User: The target is the DUF4156 domain-containing protein from Metallibacterium scheffleri: MPTASELRVKVADTLMVSGCKFLGTVTGQGFFVQNAENAARGKAADMGANRIVWLTIQDGETPNASGNAYLCQE

The starting binder is this nanobody: QVQLVESGGGLVQAGGSLRLSCAASGSNVFDHDVGWYRQAPGKQRELVAAIYADGTIYYADSVKGRFTISRDNAKNTVYLQMNSLKPGDTAVYYCNLLEDYPYDSRYYWGQGTQVTVSS

Backbone model:
């Protein structure tokens, strides 16, 4: 289960973040791919993001996820 | 530098028990996620048990009820108690520690310890 902080960051595509403030790129890791995704969302939340656009998601022995974090106005 | 040293492997008859130890230095096993992986010849390395920093625990279905993961803060060590061992548990067992930091995350592996289960 993702944390409350991780839930504040919704997954988006590039069209959904048009006009949003780019905050930076984050990377998460974990023993399962969902752990890696949730870790990256948590790091994005710590930057003040409410959206993440995935760059890579790699499953396997050492799962990882990398994405661009954005702050979008409602 | 983070270093992990596994020990406790060996040759054991089916039905027997072994306790593996993963002694860490340069990082604290209570602050990070630690997993035990195993790799049999010709197979991919698989996660068999993990203890997360928050204390939650994972077991692969093939080892549930037989293996127990635990940690000892004073010794900075993670253990894998392996009971009711089967020949299919024969593998090199590796300890892995994941340090997850804001801008950098790193996996650390030990050198492995051999477990051989004879019938």
């Amino acid at each position: 289960m993702p944390t409350a902080s991780e839930l504040r960051v919704k997954v988006a595509d590039t069209l959904m973040v048009s006009g949003c403030k780019f905050l930076g790129t984050v990377t998460g890791q974990g023993f399962f791919v969902q752990n890696a995704e949730n870790a990256a969302r948590g790091k994005a939340a710590d930057m003040g993001a409410n959206r993440i656009v995935w760059l890579t998601i790699q499953d396997g022995e050492t799962p990882n996820a990398s994405g661009n974090a954005y702050l979008c106005q409602e | 530098q983070v270093q992990l040293v596994e020990s406790g492997g060996g040759l054991v008859q089916a039905g027997g028990s072994l306790r593996l130890s993963c002694a860490a230095s340069g990082s604290n096993v209570f602050d990070h996620d630690v997993g035990w992986y195993r790799q049999a010849p010709g197979k991919q390395r698989e996660l068999v048990a993990a203890i997360y920093a928050d204390g939650t625990i994972y077991y692969a279905d093939s080892v549930k009820g037989r293996f127990t993961i635990s940690r000892d803060n004073a010794k900075n060590t993670v253990y894998l108690q392996m009971n009711s061992l089967k020949p299919g548990d024969t593998a090199v067992y590796y300890c892995n520690l994941l340090e997850d930091y804001p801008y950098d995350s790193r996996y650390y592996w030990g050198q492995g310890t051999q477990v051989t289960v004879s019938s």

Where is the site?

Model: It spans the target's strand G24 to Q29, loop residues G30 to F32 and E61 to P63, and helical residues N35, A39, K43 and M47. Every structure here is modeled, and every statement about binding is a prediction from those models, with nothing measured. The starting nanobody has no reliable docked position. Numbering runs sequentially along each chain, with no antibody scheme.

User: What does Y107H do in the binder's CDR3?

Model: It is predicted to strengthen binding. The nanobody now settles into a defined position, with H107 against the target's F31 and T62. The smaller, more polar ring may fit between these two loops more easily than tyrosine. This variant becomes the working design.

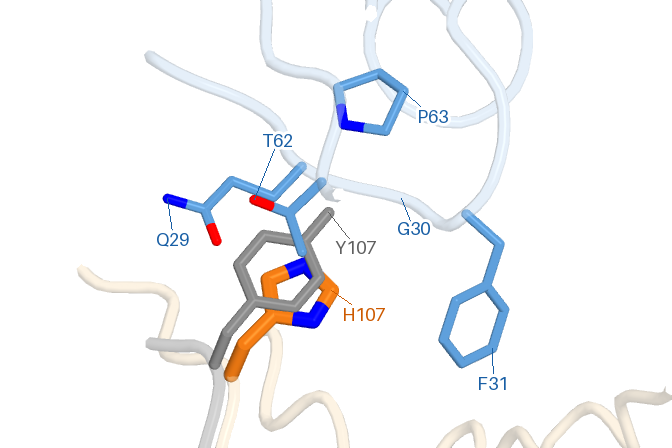
Y107H near target Q29, F31 and T62, with the old side chain gray, the new one orange and target residues blue. These views use one predicted model apiece and draw its polar contacts as dashes; the description keeps to bonds found in a majority of the models.

User: And Y103M, in the same loop?

Model: Predicted binding is essentially unchanged. Y103 only grazes the target's K43 and M47, and methionine makes no lasting contact, so little seems to be at stake. The working design keeps tyrosine.

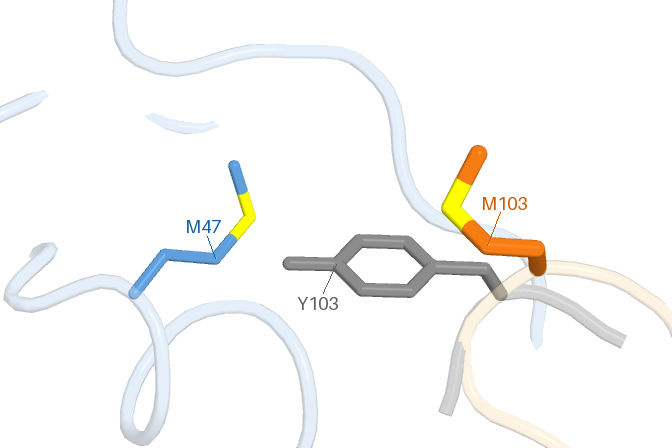
Y103M with target M47.

User: What about A50Y/D104G?

Model: The variant is predicted to bind far worse, with no dependable pose. A50 in CDR2 lies against the target's F31, while D104 in CDR3 brushes its K43. Tyrosine may crowd F31, or glycine may loosen the loop. Neither is kept.

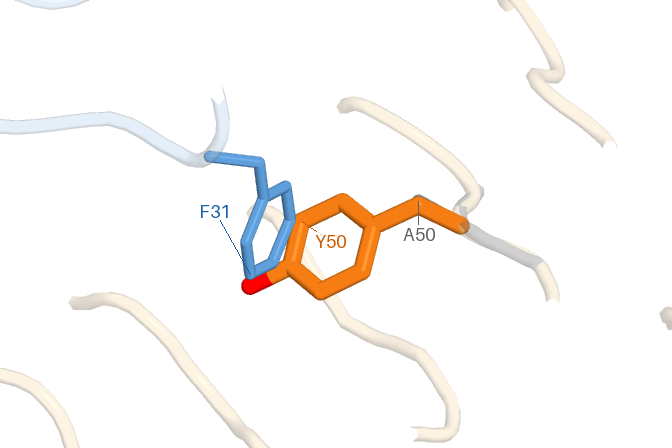
A50Y overlaid on the earlier design's pose, with target F31.

User: How does D104L fare?

Model: Predicted affinity stays about level. Leucine gives up aspartate's faint touch on target K43 and gains nothing, suggesting that this charge matters little here. The working design stands.

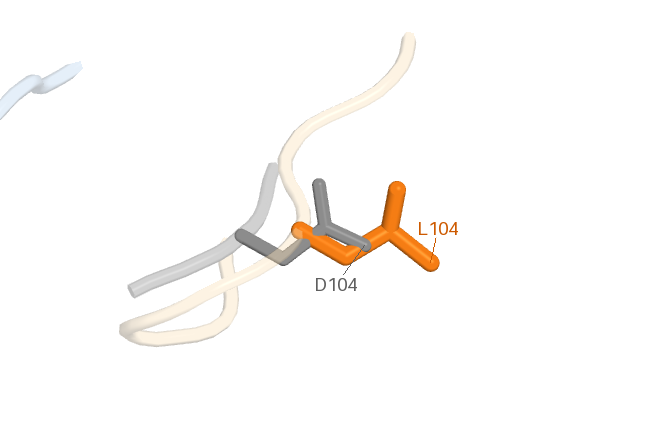
D104L, with no target residue close enough to draw.

User: What happens with R106F in CDR3?

Model: It is predicted to weaken binding sharply and is set aside. R106 only skims the target's Q29, yet with phenylalanine the docking becomes uncertain. That slight contact doesn't explain so large a loss.

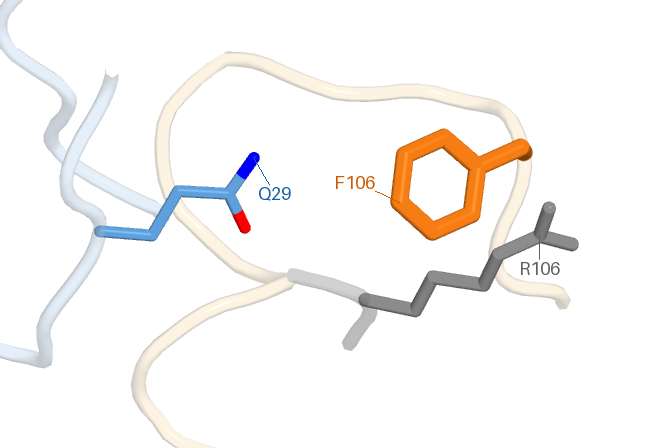
R106F overlaid on the earlier design's pose, with target Q29.

User: And G35S/N96D/Y103R?

Model: Predicted binding is greatly reduced, and no clear pose remains. The binder's G35 in CDR1 and N96 in CDR3 lightly touch target F31, and Y103 is near target K43. Added bulk or charge beside the phenyl ring could be responsible, as could arginine near a lysine. All three are dropped.

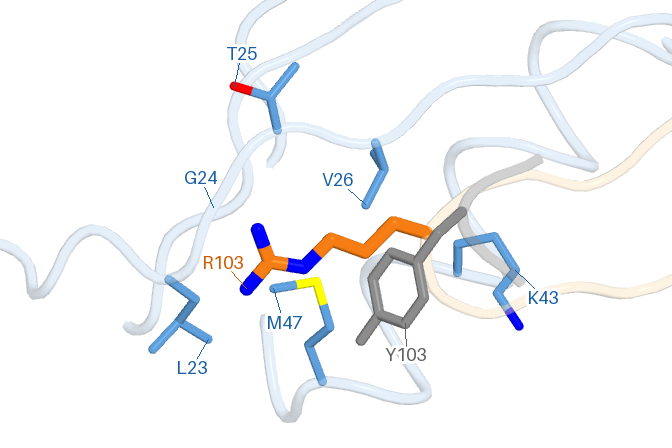
Y103R with target T25, V26, K43 and M47.

User: What does L98I do in CDR3?

Model: Predicted affinity is much lower, so leucine stays. L98 rests on the target's Q29 and G30, whereas the isoleucine variant finds no settled position. Isoleucine branches closer to the backbone, which may not suit the loop as it stands.

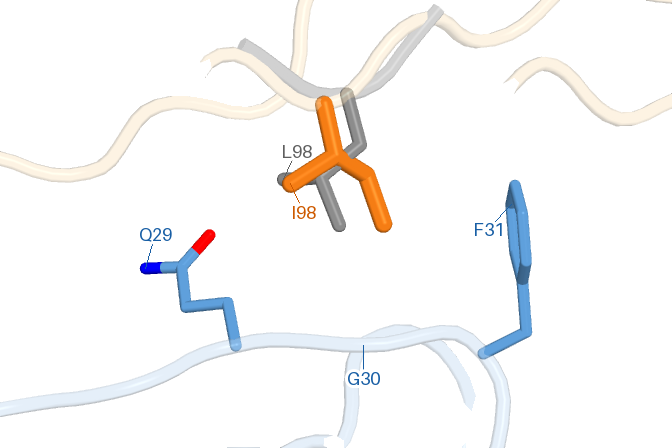
L98I with target Q29, G30 and F31.

User: How about G35T/Y52W?

Model: This pair is predicted to bind much worse, with no trustworthy pose, and is discarded. Y52 in CDR2 lies against target F31 and hydrogen-bonds to target N35. Tryptophan lacks its hydroxyl, and threonine adds bulk where the binder's G35 approaches F31, so either could disturb the fit.

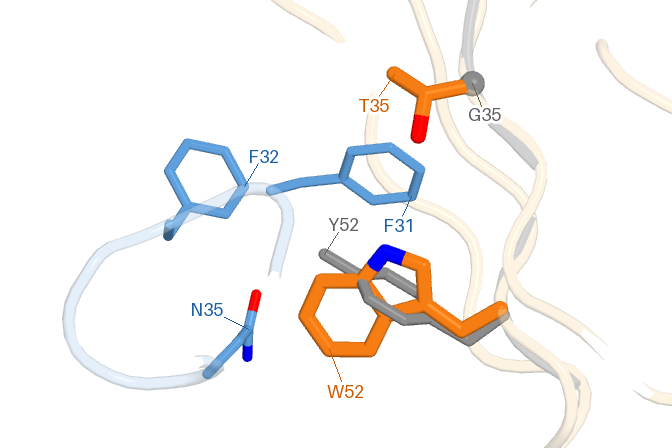
G35T/Y52W overlaid on the earlier design's pose, with target F31, F32 and N35.

User: What if L98I/R106F are made together?

Model: Predicted binding is greatly improved, although each alone is strongly unfavorable. I98 keeps the contacts with target Q29 and G30 and adds F31, while F106 still only skims Q29. The binder's Y103 now forms a backbone-to-backbone hydrogen bond with target T27 and leans on M47. Target K43 gains a bond from the binder's D104 backbone and loses one from its S105. The pair seems to reseat CDR3 along the target's strand, and both enter the working design.

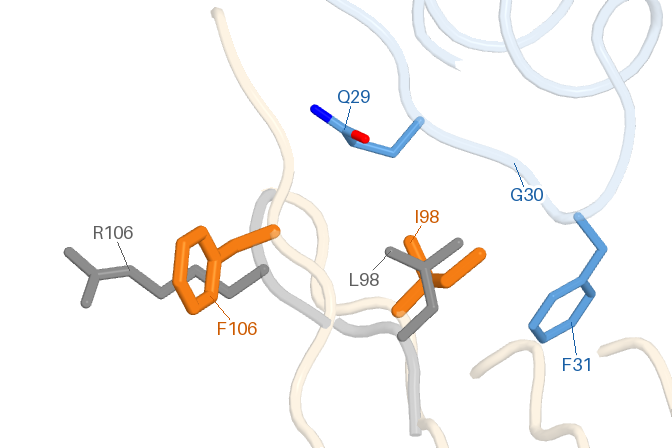
L98I/R106F with target Q29, G30 and F31.

User: What about N96T/S105D, both in CDR3?

Model: They are predicted to weaken binding severely, leaving the pose unresolved. In the working design, N96 sits against target F31, and S105 touches target Q29 and hydrogen-bonds to its backbone. A charged aspartate may fit poorly so close to the strand, though threonine could also be at fault. Neither is retained.

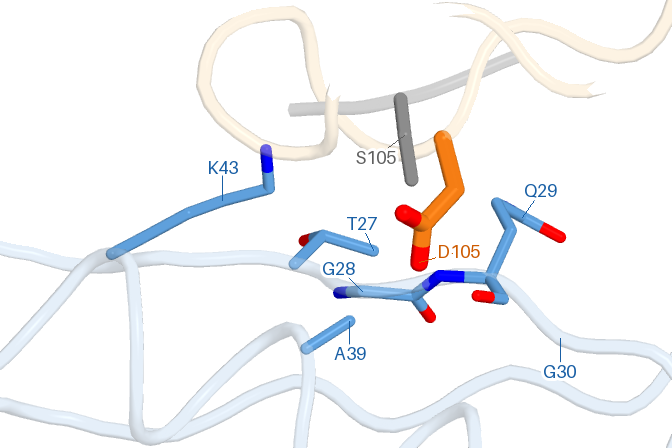
S105D overlaid on the earlier design's pose, with target T27, G28, Q29 and K43.

User: And A53S/Y103M/D104L?

Model: Predicted affinity falls steeply, and the variant has no reliable placement. A53 in CDR2 has no regular target contact. Y103 and D104 bond to target T27 and K43 through their backbones, so new side chains might act by shifting the loop, but the cause can't be assigned. The working design stays as it is.

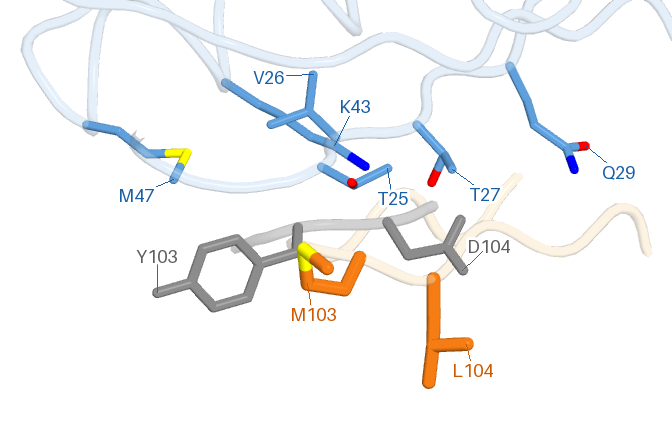
Y103M/D104L with target T27, K43 and M47.

User: How does Y58N/P102A fare?

Model: It is predicted to bind far worse and is left behind, though it still docks. In CDR2, N58 meets target F32 as tyrosine does, but with less surface to offer. In CDR3, A102 grazes target K43 just as proline does. The binder's Y52 no longer presses on target N35, and its Y101 loses a backbone bond to K43. Losing either the aromatic ring or proline's stiffness could account for this.

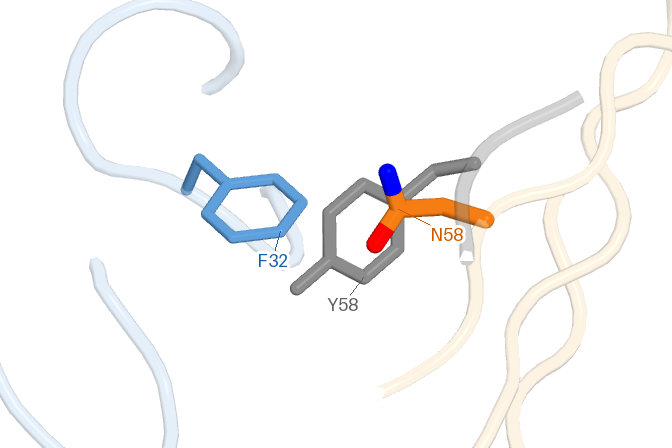
Y58N with target F32.

User: What does D33N/H107Q do?

Model: Predicted binding is much reduced, with no convincing pose. D33 in CDR1 contacts target F31, and H107 nestles among target Q29, F31 and T62. Both replacements alter the surroundings of F31, so either may matter, and neither is carried forward.

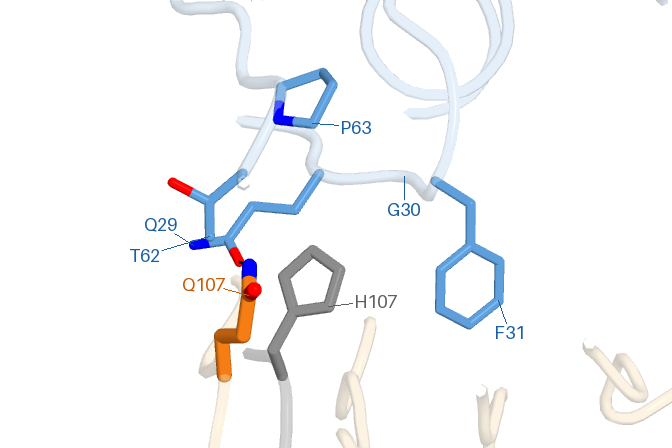
H107Q with target Q29, F31 and T62.

User: And Y101E/H107R, in CDR3?

Model: Predicted affinity is higher, and this becomes the working design. R107 gives up histidine's contact with target F31, keeps Q29 and T62, and hydrogen-bonds to Q29 and the backbones of G30 and P63. Arginine's reach and multiple donors plausibly suit it to bridging these loops. E101 only brushes target K43, losing tyrosine's backbone bond to it.

Elsewhere, the binder's D100 now lies against K43, and its S105 bonds to target T27 and rests on G28. Its Y37 and N96 lose packing with target E61 and F31 respectively, and its D104 loses the bond to K43. The gain belongs to the pair, since neither replacement is tested alone.

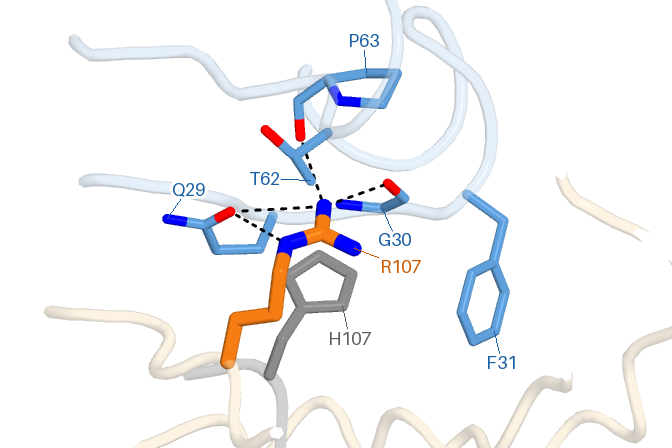
H107R with target Q29, G30, T62 and P63.

User: What about D33N/Y103F/R107Y?

Model: The variant is predicted to bind much worse, lacks a clear pose and is not kept. Tyrosine cannot reproduce R107's hydrogen-bond network, which is a plausible cause. However, D33 against target F31 and Y103 against target M47 change too, and D33N also appears in another unfavorable variant.

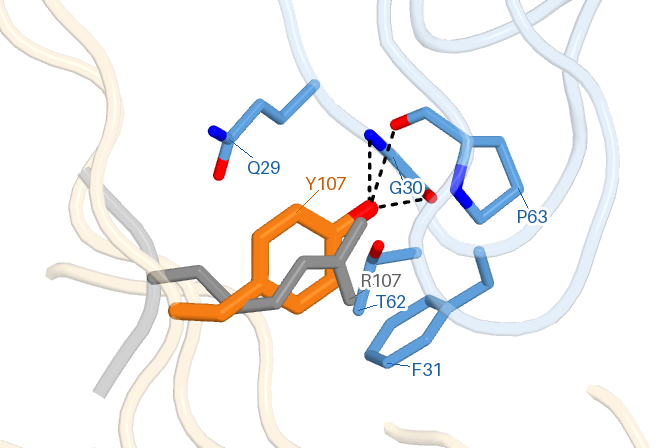
R107Y with target Q29, G30, T62 and P63.

User: How about E99L/Y103M/D104L in CDR3?

Model: Together they are predicted to strengthen binding, and all three join the working design. M103 retains the backbone bond to target T27 and the contact with M47, and also reaches G24. L104 packs against T27 where aspartate makes a hydrogen bond. Residue 99 has no persistent target contact before or after. Nonpolar side chains appear to suit this strand now, but Y103M and D104L are each neutral earlier and unfavorable when combined with A53S. Their value may depend on L99 or on the E101 and R107 background.

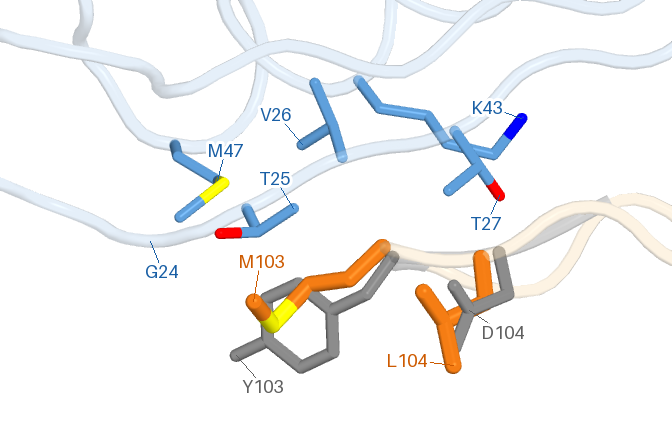
Y103M/D104L with target G24, T27 and M47.

User: What happens with N28T/D31G/H32K in the binder's CDR1?

Model: Predicted binding is heavily reduced and the docking becomes uncertain, so they are dropped. None of the original residues touches the target consistently, so contacts don't explain the loss. A change in loop shape is one possibility.

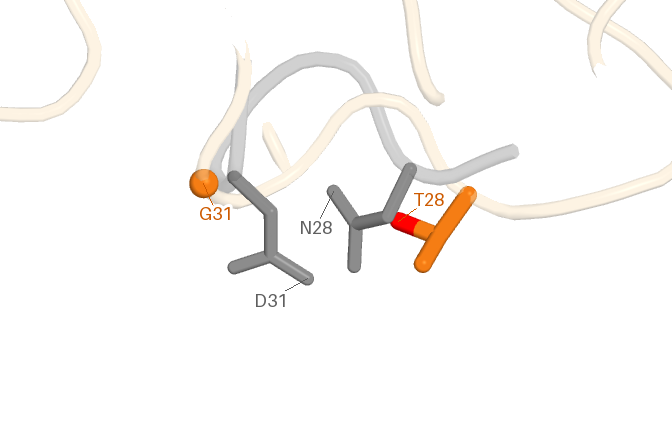
N28T/D31G overlaid on the earlier design's pose, with no target residue close enough to draw.

User: And D100V in CDR3?

Model: It is predicted to weaken binding greatly. D100 lies against target K43 and forms a salt bridge with it, whereas uncharged valine hardly reaches it. The binder's L104 gains a backbone bond to K43, but its S105 loses the bond to target Q29's backbone. The charge pair likely helps anchor the loop, and aspartate stays.

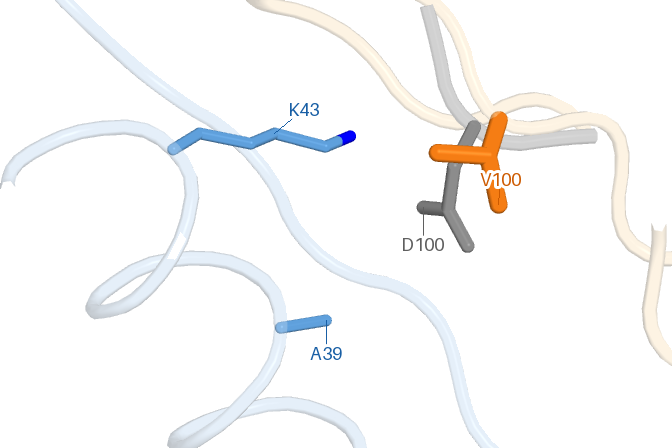
D100V with target A39 and K43.

User: What does I57L do in CDR2?

Model: Predicted binding is about the same. Neither side chain stays in contact with the target, which fits a neutral swap. The working design keeps isoleucine.

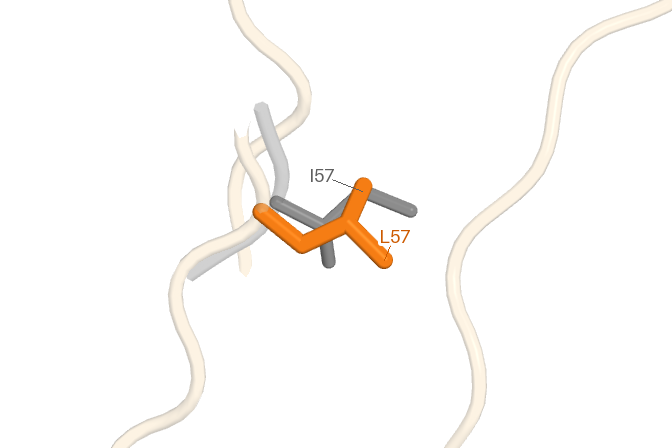
I57L, with no target residue close enough to draw.

User: Which design is best overall?

Model: The working design, which has a well-defined modeled interface and is predicted to bind far better than the start. It carries L98I/E99L/Y101E/Y103M/D104L/R106F/Y107R, all in CDR3: QVQLVESGGGLVQAGGSLRLSCAASGSNVFDHDVGWYRQAPGKQRELVAAIYADGTIYYADSVKGRFTISRDNAKNTVYLQMNSLKPGDTAVYYCNLILDEPMLSFRYWGQGTQVTVSS

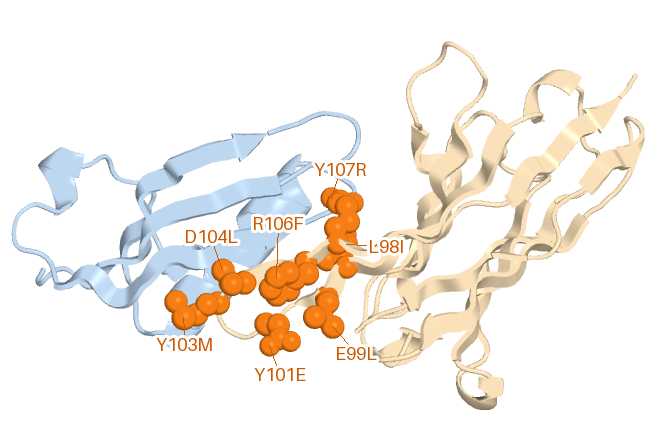
The final complex, with the target pale blue, the binder pale orange and side chains that differ from the start as orange spheres.

User: So what does this target want from a binder?

Model: The predictions favor a snug, largely nonpolar cradle for target F31, formed by the binder's D33, Y37, L47, A50, Y52 and I98. The binder's L47 and aromatic Y58 cover target F32, and its Y52 hydrogen-bonds to target N35.

Along the target's strand, they favor backbone bonds to T27 from binder positions 103 and 105, with nonpolar M103 and L104 alongside and a small serine at 105 bonding to target Q29's backbone. Position 100 calls for an acid facing target K43, and 107 for a long hydrogen-bond donor such as arginine, linking target Q29, G30 and P63. The binder's framework adds Y37 and R45 at target E61, and W109 at T62.

The predictions argue against removing the charge at 100 or separating I98 from F106. Less certainly, because the replacements come in groups, they discourage extra bulk around target F31, loss of the ring at binder position 58, charge at 105 and remodeling of CDR1. CDR3 replacements are best judged in combination, since one that lowers predicted affinity alone can raise it with a partner.